Interviewer: The target is ribosome modulation factor: MPRQNGLGWDLESLSRAYRQGYAAGYIGMARDRCPYRGDVVVSAWEAGWEDGAITLAEAHKVERVRIA

The starting nanobody, numbered sequentially along its chain, is: QVQLVESGGGLVQAGGSLRLSCAASGSDFSIIIAGWYRQAPGKERELVAAILRSGFTLYADSVKGRFTISRDNAKNTVYLQMNSLKPEDTAVYYCNFDFREDVGGGVIFAEYWGKGTPVTVSS

Computed backbone of the complex, before any changes:
């Protein structure tokens, strides 16, 4: 596969990986389910996953308060 | 809504140092990826360095060991410390931020570019 810019990464690819990770973390997917290989892209996906997991945890706080 | 303000460019002698800053102003948001590009006259724009929200940093081979990217989350600011500058580093430097913003009913992702800051390295 060709590498972008000769650097082995580009920002568009990293942004896409972040957004996919965010969705995964938000739905409670395990962190080790990352579909990417390569240190750079995996780091972007995992950063997204962490942020999505935080969002899910905040949603659980609101849901806990509303339990009837 | 979000404005990126670059600073710290200018004229410097070869072997010198400059520190570029790129500050995001506006509403609260999360910077998820930030980077610096440069474009010299007659050349294609190239990515110089990037920093992820996790703190992971990336560098072009041409600047490794000389440039350091960092961020200050409290100020929504990203820095590029440029040491051991060479005439080949002469370019306009652009910062680029990818943001996450929480909105009613979800999140949005947006990309912003600075206007550019010229750097000239004389021999």
């Amino acid at each position: 596969m060709p590498r972008q810019n000769g650097l082995g990464w580009d920002l568009e690819s990293l942004s896409r990986a972040y957004r996919q990770g965010y969705a995964a973390g938000y739905i409670g997917m395990a962190r080790d389910r990352c579909p990417y290989r390569g240190d750079v892209v995996v780091s972007a996906w995992e950063a997204g996953w962490e942020d999505g997991a935080i969002t899910l945890a905040e949603a659980h706080k609101v849901e806990r308060v509303r339990i009837a | 809504q979000v404005q990126l303000v670059e600073s710290g460019g200018g004229l410097v002698q070869a072997g010198g140092s400059l520190r570029l800053s790129c500050a995001a102003s506006g509403s609260d948001f999360s910077i998820i990826i930030a980077g610096w590009y440069r474009q010299a006259p007659g050349k294609e724009r190239e990515l110089v360095a990037a920093i992820l929200r996790s703190g992971f940093t990336l560098y072009a081979d041409s600047v490794k060991g000389r440039f350091t990217i960092s961020r200050d989350n409290a100020k929504n600011t990203v820095y590029l410390q440029m040491n051991s500058l060479k005439p080949e580093d002469t370019a306009v430097y652009y910062c680029n931020f990818d943001f996450r913003e929480d909105v009613g009913g979800g999140v949005i992702f947006a990309e912003y570019w600075g206007k550019g800051t010229p750097v000239t390295v004389s021999s």

Designer: Every structure and outcome here comes from prediction, and none from measurement.

Interviewer: What does p.Tyr59His do in the binder's CDR2?

Designer: The starting design has no reliable placement on the target, so its residues, Tyr59 included, have no assignable partners. The substitution is predicted to be harmless. The smaller, more polar ring leaves the placement unresolved, and the starting design remains the incumbent.

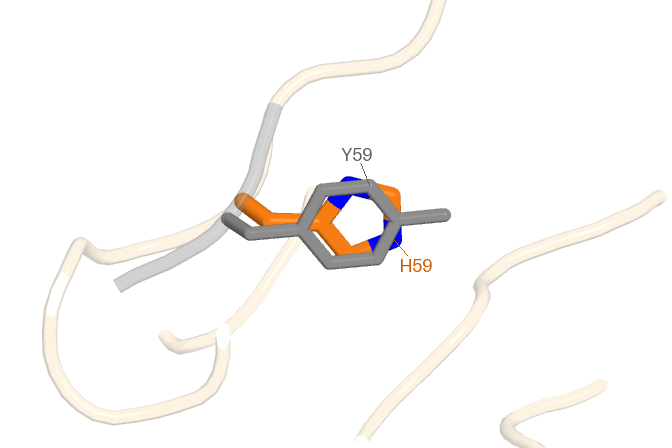
For p.Tyr59His, the old side chain is gray and the new one orange; target residues, blue in close-ups, are too distant to appear. Throughout, dashed lines are the polar contacts of just the one model drawn; only those that persist from model to model count as bonds in the text.

Interviewer: And p.Tyr59Arg + p.Arg100Lys?

Designer: This adds a positive charge to CDR2 and keeps one in CDR3. The candidate ranks about the same, with no dependable contacts to interpret.

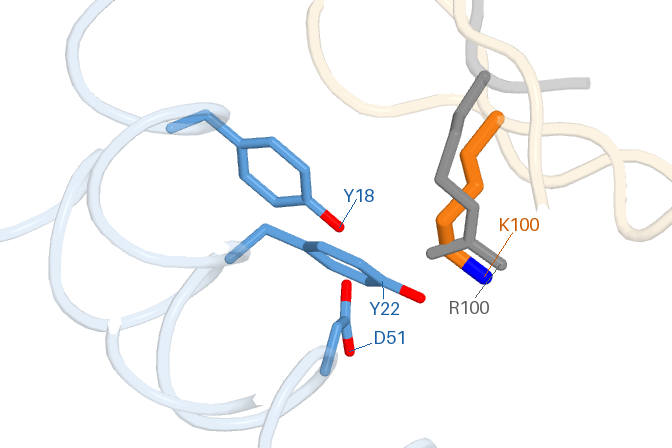
Binder p.Arg100Lys is shown with target Tyr18, Tyr22 and Asp51.

Interviewer: What about p.Arg53Lys + p.Ser54Thr in CDR2?

Designer: The predicted effect is neutral. Charge and hydroxyl are both preserved, which may be why little changes.

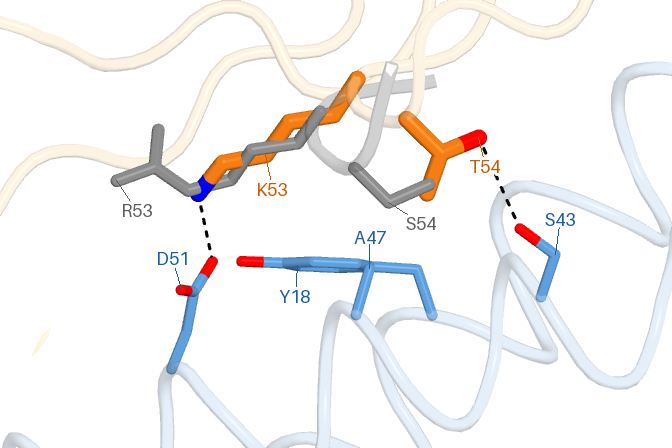
Binder p.Arg53Lys + p.Ser54Thr appears with target Tyr18, Ser43, Ala47 and Asp51.

Interviewer: How does p.Arg100Tyr fare in CDR3?

Designer: It ranks worse, and the pose stays uncertain. Since lysine is tolerated here as part of a pair, losing the positive charge may be the cost.

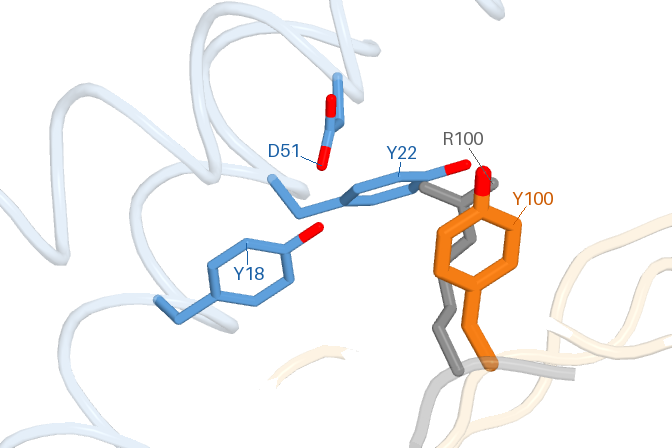
Target Tyr18, Tyr22 and Asp51 are drawn around p.Arg100Tyr.

Interviewer: And p.Ala50Leu, at the start of CDR2?

Designer: That is predicted to be harmful. Leucine may need more room than this position offers, though there is no trustworthy pose to confirm crowding.

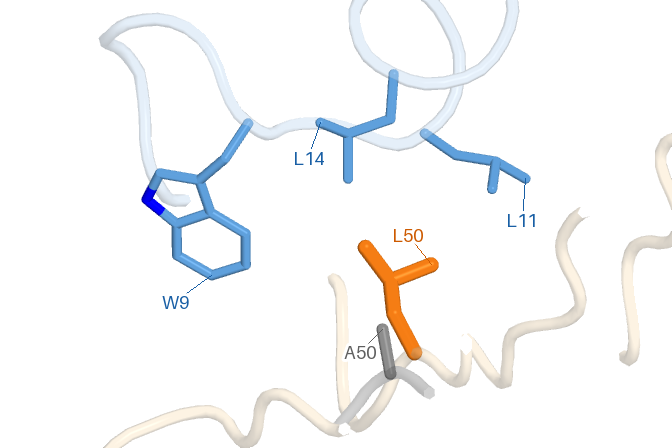
Binder p.Ala50Leu is shown with target Trp9, Leu11 and Leu14.

Interviewer: What happens when p.Leu52Gly removes a CDR2 side chain?

Designer: The ranking is essentially unchanged. With the binder still unplaced, that says little about what leucine could contribute at an interface.

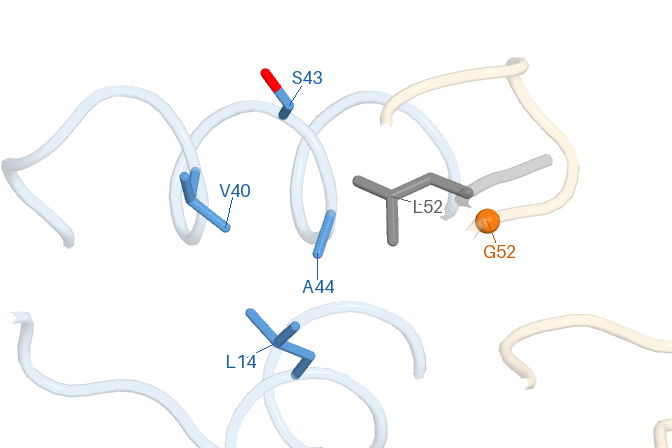
Target Leu14, Val40, Ser43 and Ala44 accompany p.Leu52Gly.

Interviewer: What about p.Ile33Ser + p.Ala50Val + p.Leu52Glu, across CDR1 and CDR2?

Designer: The predicted effect is negative, again without a settled pose. Lost hydrophobic surface or extra bulk at position 50 could be responsible, but the three substitutions cannot be separated.

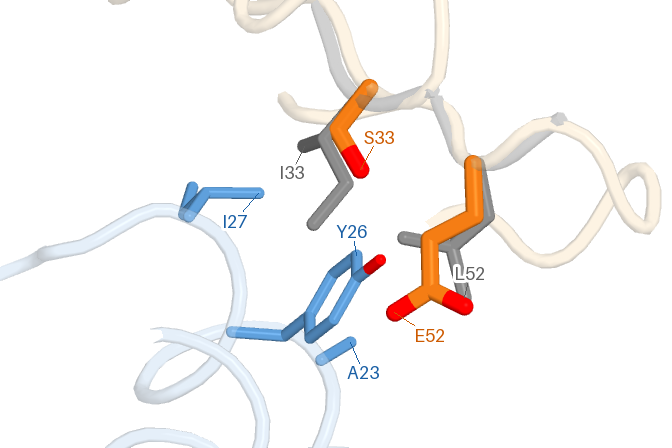
With the old binder overlaid on the new pose, p.Ile33Ser + p.Leu52Glu appears beside target Ala23, Tyr26 and Ile27.

Interviewer: And p.Arg53Gln + p.Leu58Asp?

Designer: Both shift CDR2 toward negative charge. The candidate ranks level with the incumbent, and no clear binding mode emerges.

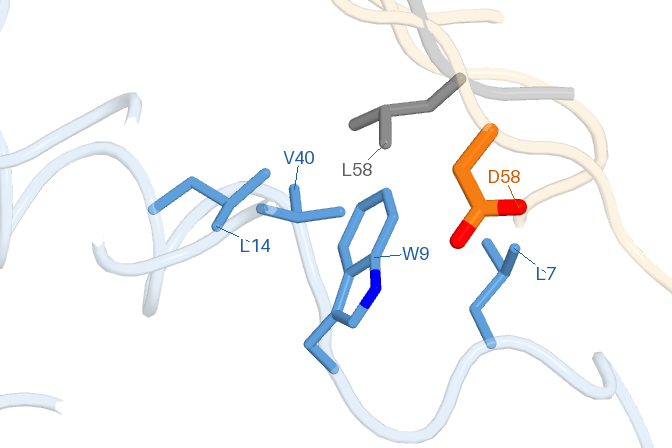
Binder p.Leu58Asp is shown with target Leu7, Trp9, Leu14 and Val40.

Interviewer: How about changing all three loops with p.Ile32Glu + p.Ser54Pro + p.Asp98Ser?

Designer: The combination is predicted to be harmless. It moves an acidic group from CDR3 to CDR1 and constrains the CDR2 backbone, yet the placement remains doubtful.

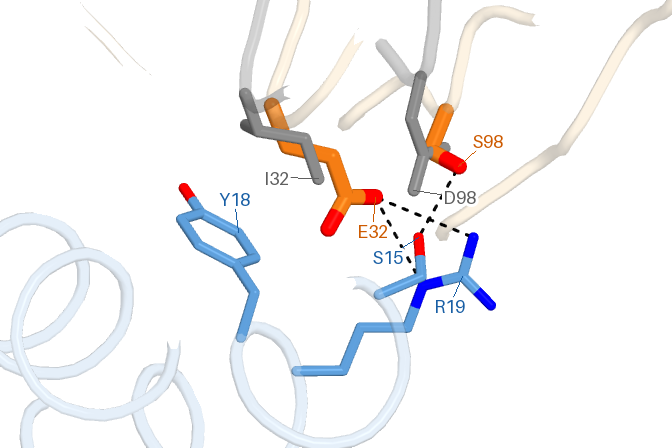
Target Ser15, Tyr18 and Arg19 are drawn with p.Ile32Glu + p.Asp98Ser.

Interviewer: What does p.Ile33Tyr + p.Leu52Asn do?

Designer: It replaces aliphatic side chains in CDR1 and CDR2 with a phenol and an amide, and ranks worse. The pose is too uncertain for contacts to explain why.

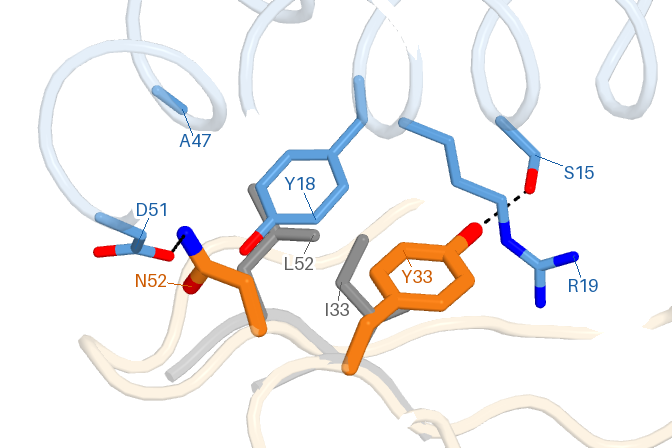
The old binder is superimposed on the new pose to show p.Ile33Tyr + p.Leu52Asn with target Ser15, Tyr18, Arg19, Ala47 and Asp51.

Interviewer: And p.Arg53Lys + p.Leu58Asp in CDR2?

Designer: The predicted effect is neutral. Whether paired with glutamine or lysine at position 53, the binder's Asp58 does not settle the pose.

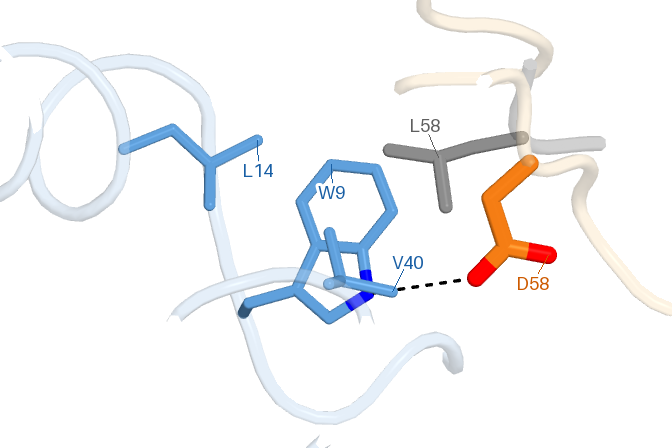
Binder p.Leu58Asp appears with target Trp9, Leu14 and Val40.

Interviewer: What about p.Ile33Phe + p.Phe109Met, in CDR1 and CDR3?

Designer: This is predicted to destabilize the complex, so the starting design is still the incumbent. No contacts can be trusted, but every candidate replacing the binder's Ile33 ranks worse. That suggests its branched shape matters, although it is never changed alone.

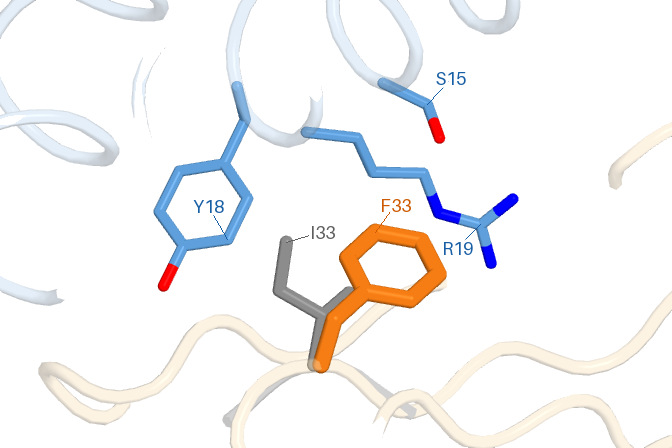
Target Ser15, Tyr18 and Arg19 accompany p.Ile33Phe, with the old binder laid over the new pose.

Interviewer: And p.Asp28Ser + p.Arg53Lys?

Designer: Neither old residue, in CDR1 and CDR2 respectively, has an assignable partner. The candidate ranks better and becomes the incumbent, carrying both substitutions forward.

There is now a credible pose, in which the binder's Lys53 lies against target Asp51 and forms a salt bridge with it. Binder Ser28 makes no consistent target contact. The charge pair plausibly helps, but the same lysine brings no gain alongside p.Ser54Thr or p.Leu58Asp. Removing Asp28 may therefore matter indirectly, and neither substitution earns the credit alone.

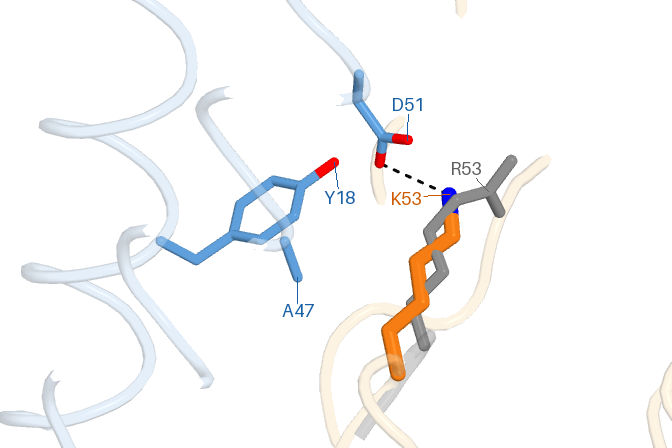
Binder p.Arg53Lys is shown with target Tyr18, Ala47 and Asp51.

Interviewer: What does p.Phe56Lys do to this incumbent?

Designer: The binder's Phe56, in CDR2, rests against target Asp39, Val40 and Ser43. The predicted effect is negative, so phenylalanine stays.

Lysine forms a salt bridge with target Asp39 but gives up the ring's packing. Elsewhere, binder Ser54 loses its hydrogen bond and packing with target Ser43, and binder Ala50 loses target Leu11. New contacts run from binder Leu52 to target Ser43 and Ala44, and from binder Asn96 to target Leu11. Apparently these and the charge pair cannot replace a broad aromatic surface and the neighbouring hydrogen bond.

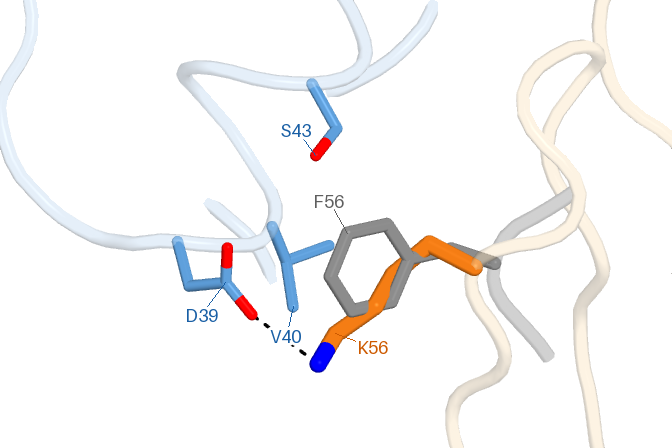
Target Asp39, Val40 and Ser43 are drawn around p.Phe56Lys.

Interviewer: And p.Ile32Trp?

Designer: The binder's Ile32, in CDR1, touches target Tyr18. The candidate ranks far worse, and the incumbent stands. The complex no longer has a reliable pose, perhaps because the large, rigid indole cannot fit where isoleucine meets the tyrosine ring. The earlier neutral candidate containing Glu32 is weak evidence of tolerance, since its parent has no settled pose to lose.

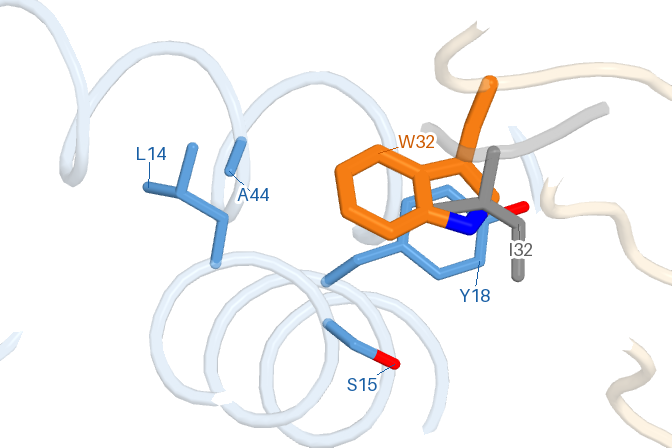
Binder p.Ile32Trp appears with target Leu14, Ser15, Tyr18 and Ala44.

Interviewer: How does p.Phe109Tyr fare?

Designer: The binder's Phe109, in CDR3, lies against target Tyr18, Arg19 and Tyr22. The substitution is predicted to be helpful and joins the incumbent. Tyrosine keeps the contacts with Tyr18 and Arg19, loses Tyr22, and shows no new hydrogen bond to the target. Its hydroxyl may suit a partly exposed, polar setting, but the contacts do not explain the gain.

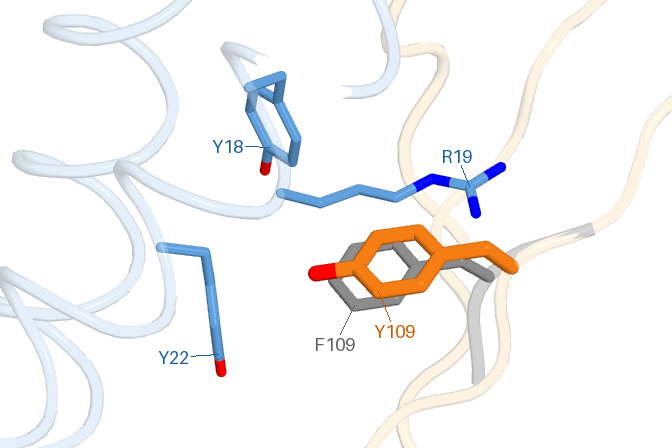
Target Tyr18, Arg19 and Tyr22 accompany p.Phe109Tyr.

Interviewer: What about p.Ala34Glu + p.Leu58Asp + p.Phe99Leu?

Designer: The binder's Leu58, in CDR2, touches target Trp9 and Val40, while its Ala34 in CDR1 and Phe99 in CDR3 have no persistent target partners. The combination is predicted to stabilize the complex, and all three substitutions are kept.

Binder Asp58 leaves Val40, sits against target Leu7 and Trp9, and hydrogen-bonds to the backbone of target Gly8. Binder Glu34 and Leu99 still make no steady contact. Meanwhile, binder Ala50 and Leu52 both gain target Trp9, and binder Lys53 gains target Ala47.

Loops often leave backbone NH groups available to a carboxylate, so aspartate may secure this target loop. However, it is never tested alone, and both earlier candidates containing it are neutral. Any benefit may depend on an established pose or on its companion substitutions.

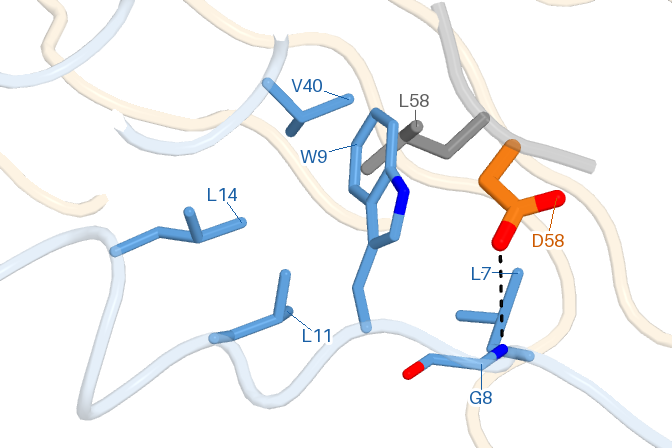
Binder p.Leu58Asp is shown with target Leu7, Gly8, Trp9, Leu11, Leu14 and Val40.

Interviewer: Which design is best overall?

Designer: This incumbent, carrying p.Asp28Ser + p.Ala34Glu + p.Arg53Lys + p.Leu58Asp + p.Phe99Leu + p.Phe109Tyr. It ranks far better than the start, and its interface is predicted with moderate confidence.

Its sequence is: QVQLVESGGGLVQAGGSLRLSCAASGSSFSIIIEGWYRQAPGKERELVAAILKSGFTDYADSVKGRFTISRDNAKNTVYLQMNSLKPEDTAVYYCNFDLREDVGGGVIYAEYWGKGTPVTVSS

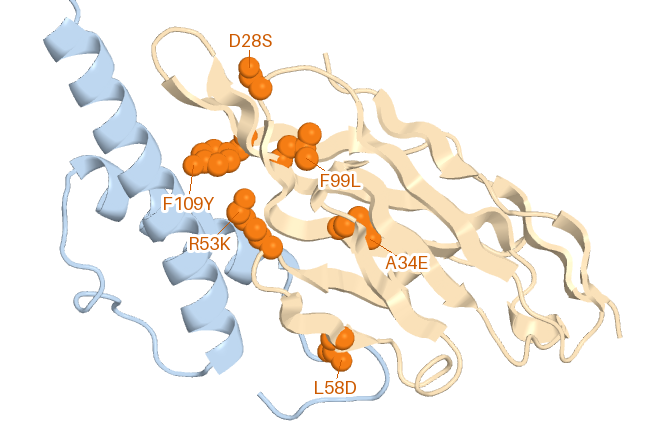
The whole final complex shows the target in pale blue, the binder in pale orange, and side chains differing from the start as orange spheres.

Interviewer: What does this target want from a binder?

Designer: The predictions favor a hydrophobic centre with polar anchors around it. Aliphatic binder residues Ile33, Leu47, Ala50 and Leu52 together cover target Leu7, Trp9, Leu11 and Leu14, while binder Ile32 meets target Tyr18. Aromatic rings are favored at binder position 56, against target Trp9, Asp39, Val40 and Ser43, and at 109, where tyrosine outranks phenylalanine beside target Tyr18 and Arg19.

For anchors, the binder's positive Lys53 and Arg100 both pair with target Asp51, and Arg100 also engages target Tyr18 and Tyr22. Short polar binder residues Ser54, Asp58 and Asp98 hydrogen-bond to target Ser43, the Gly8 backbone and Ser15, respectively, though their individual contributions are not isolated.

On the binder, the predictions disfavor tryptophan at 32, extra bulk at 50, tyrosine at 100 and, less certainly, replacing Ile33. They also favor keeping the ring at 56 over trading it for a lysine salt bridge.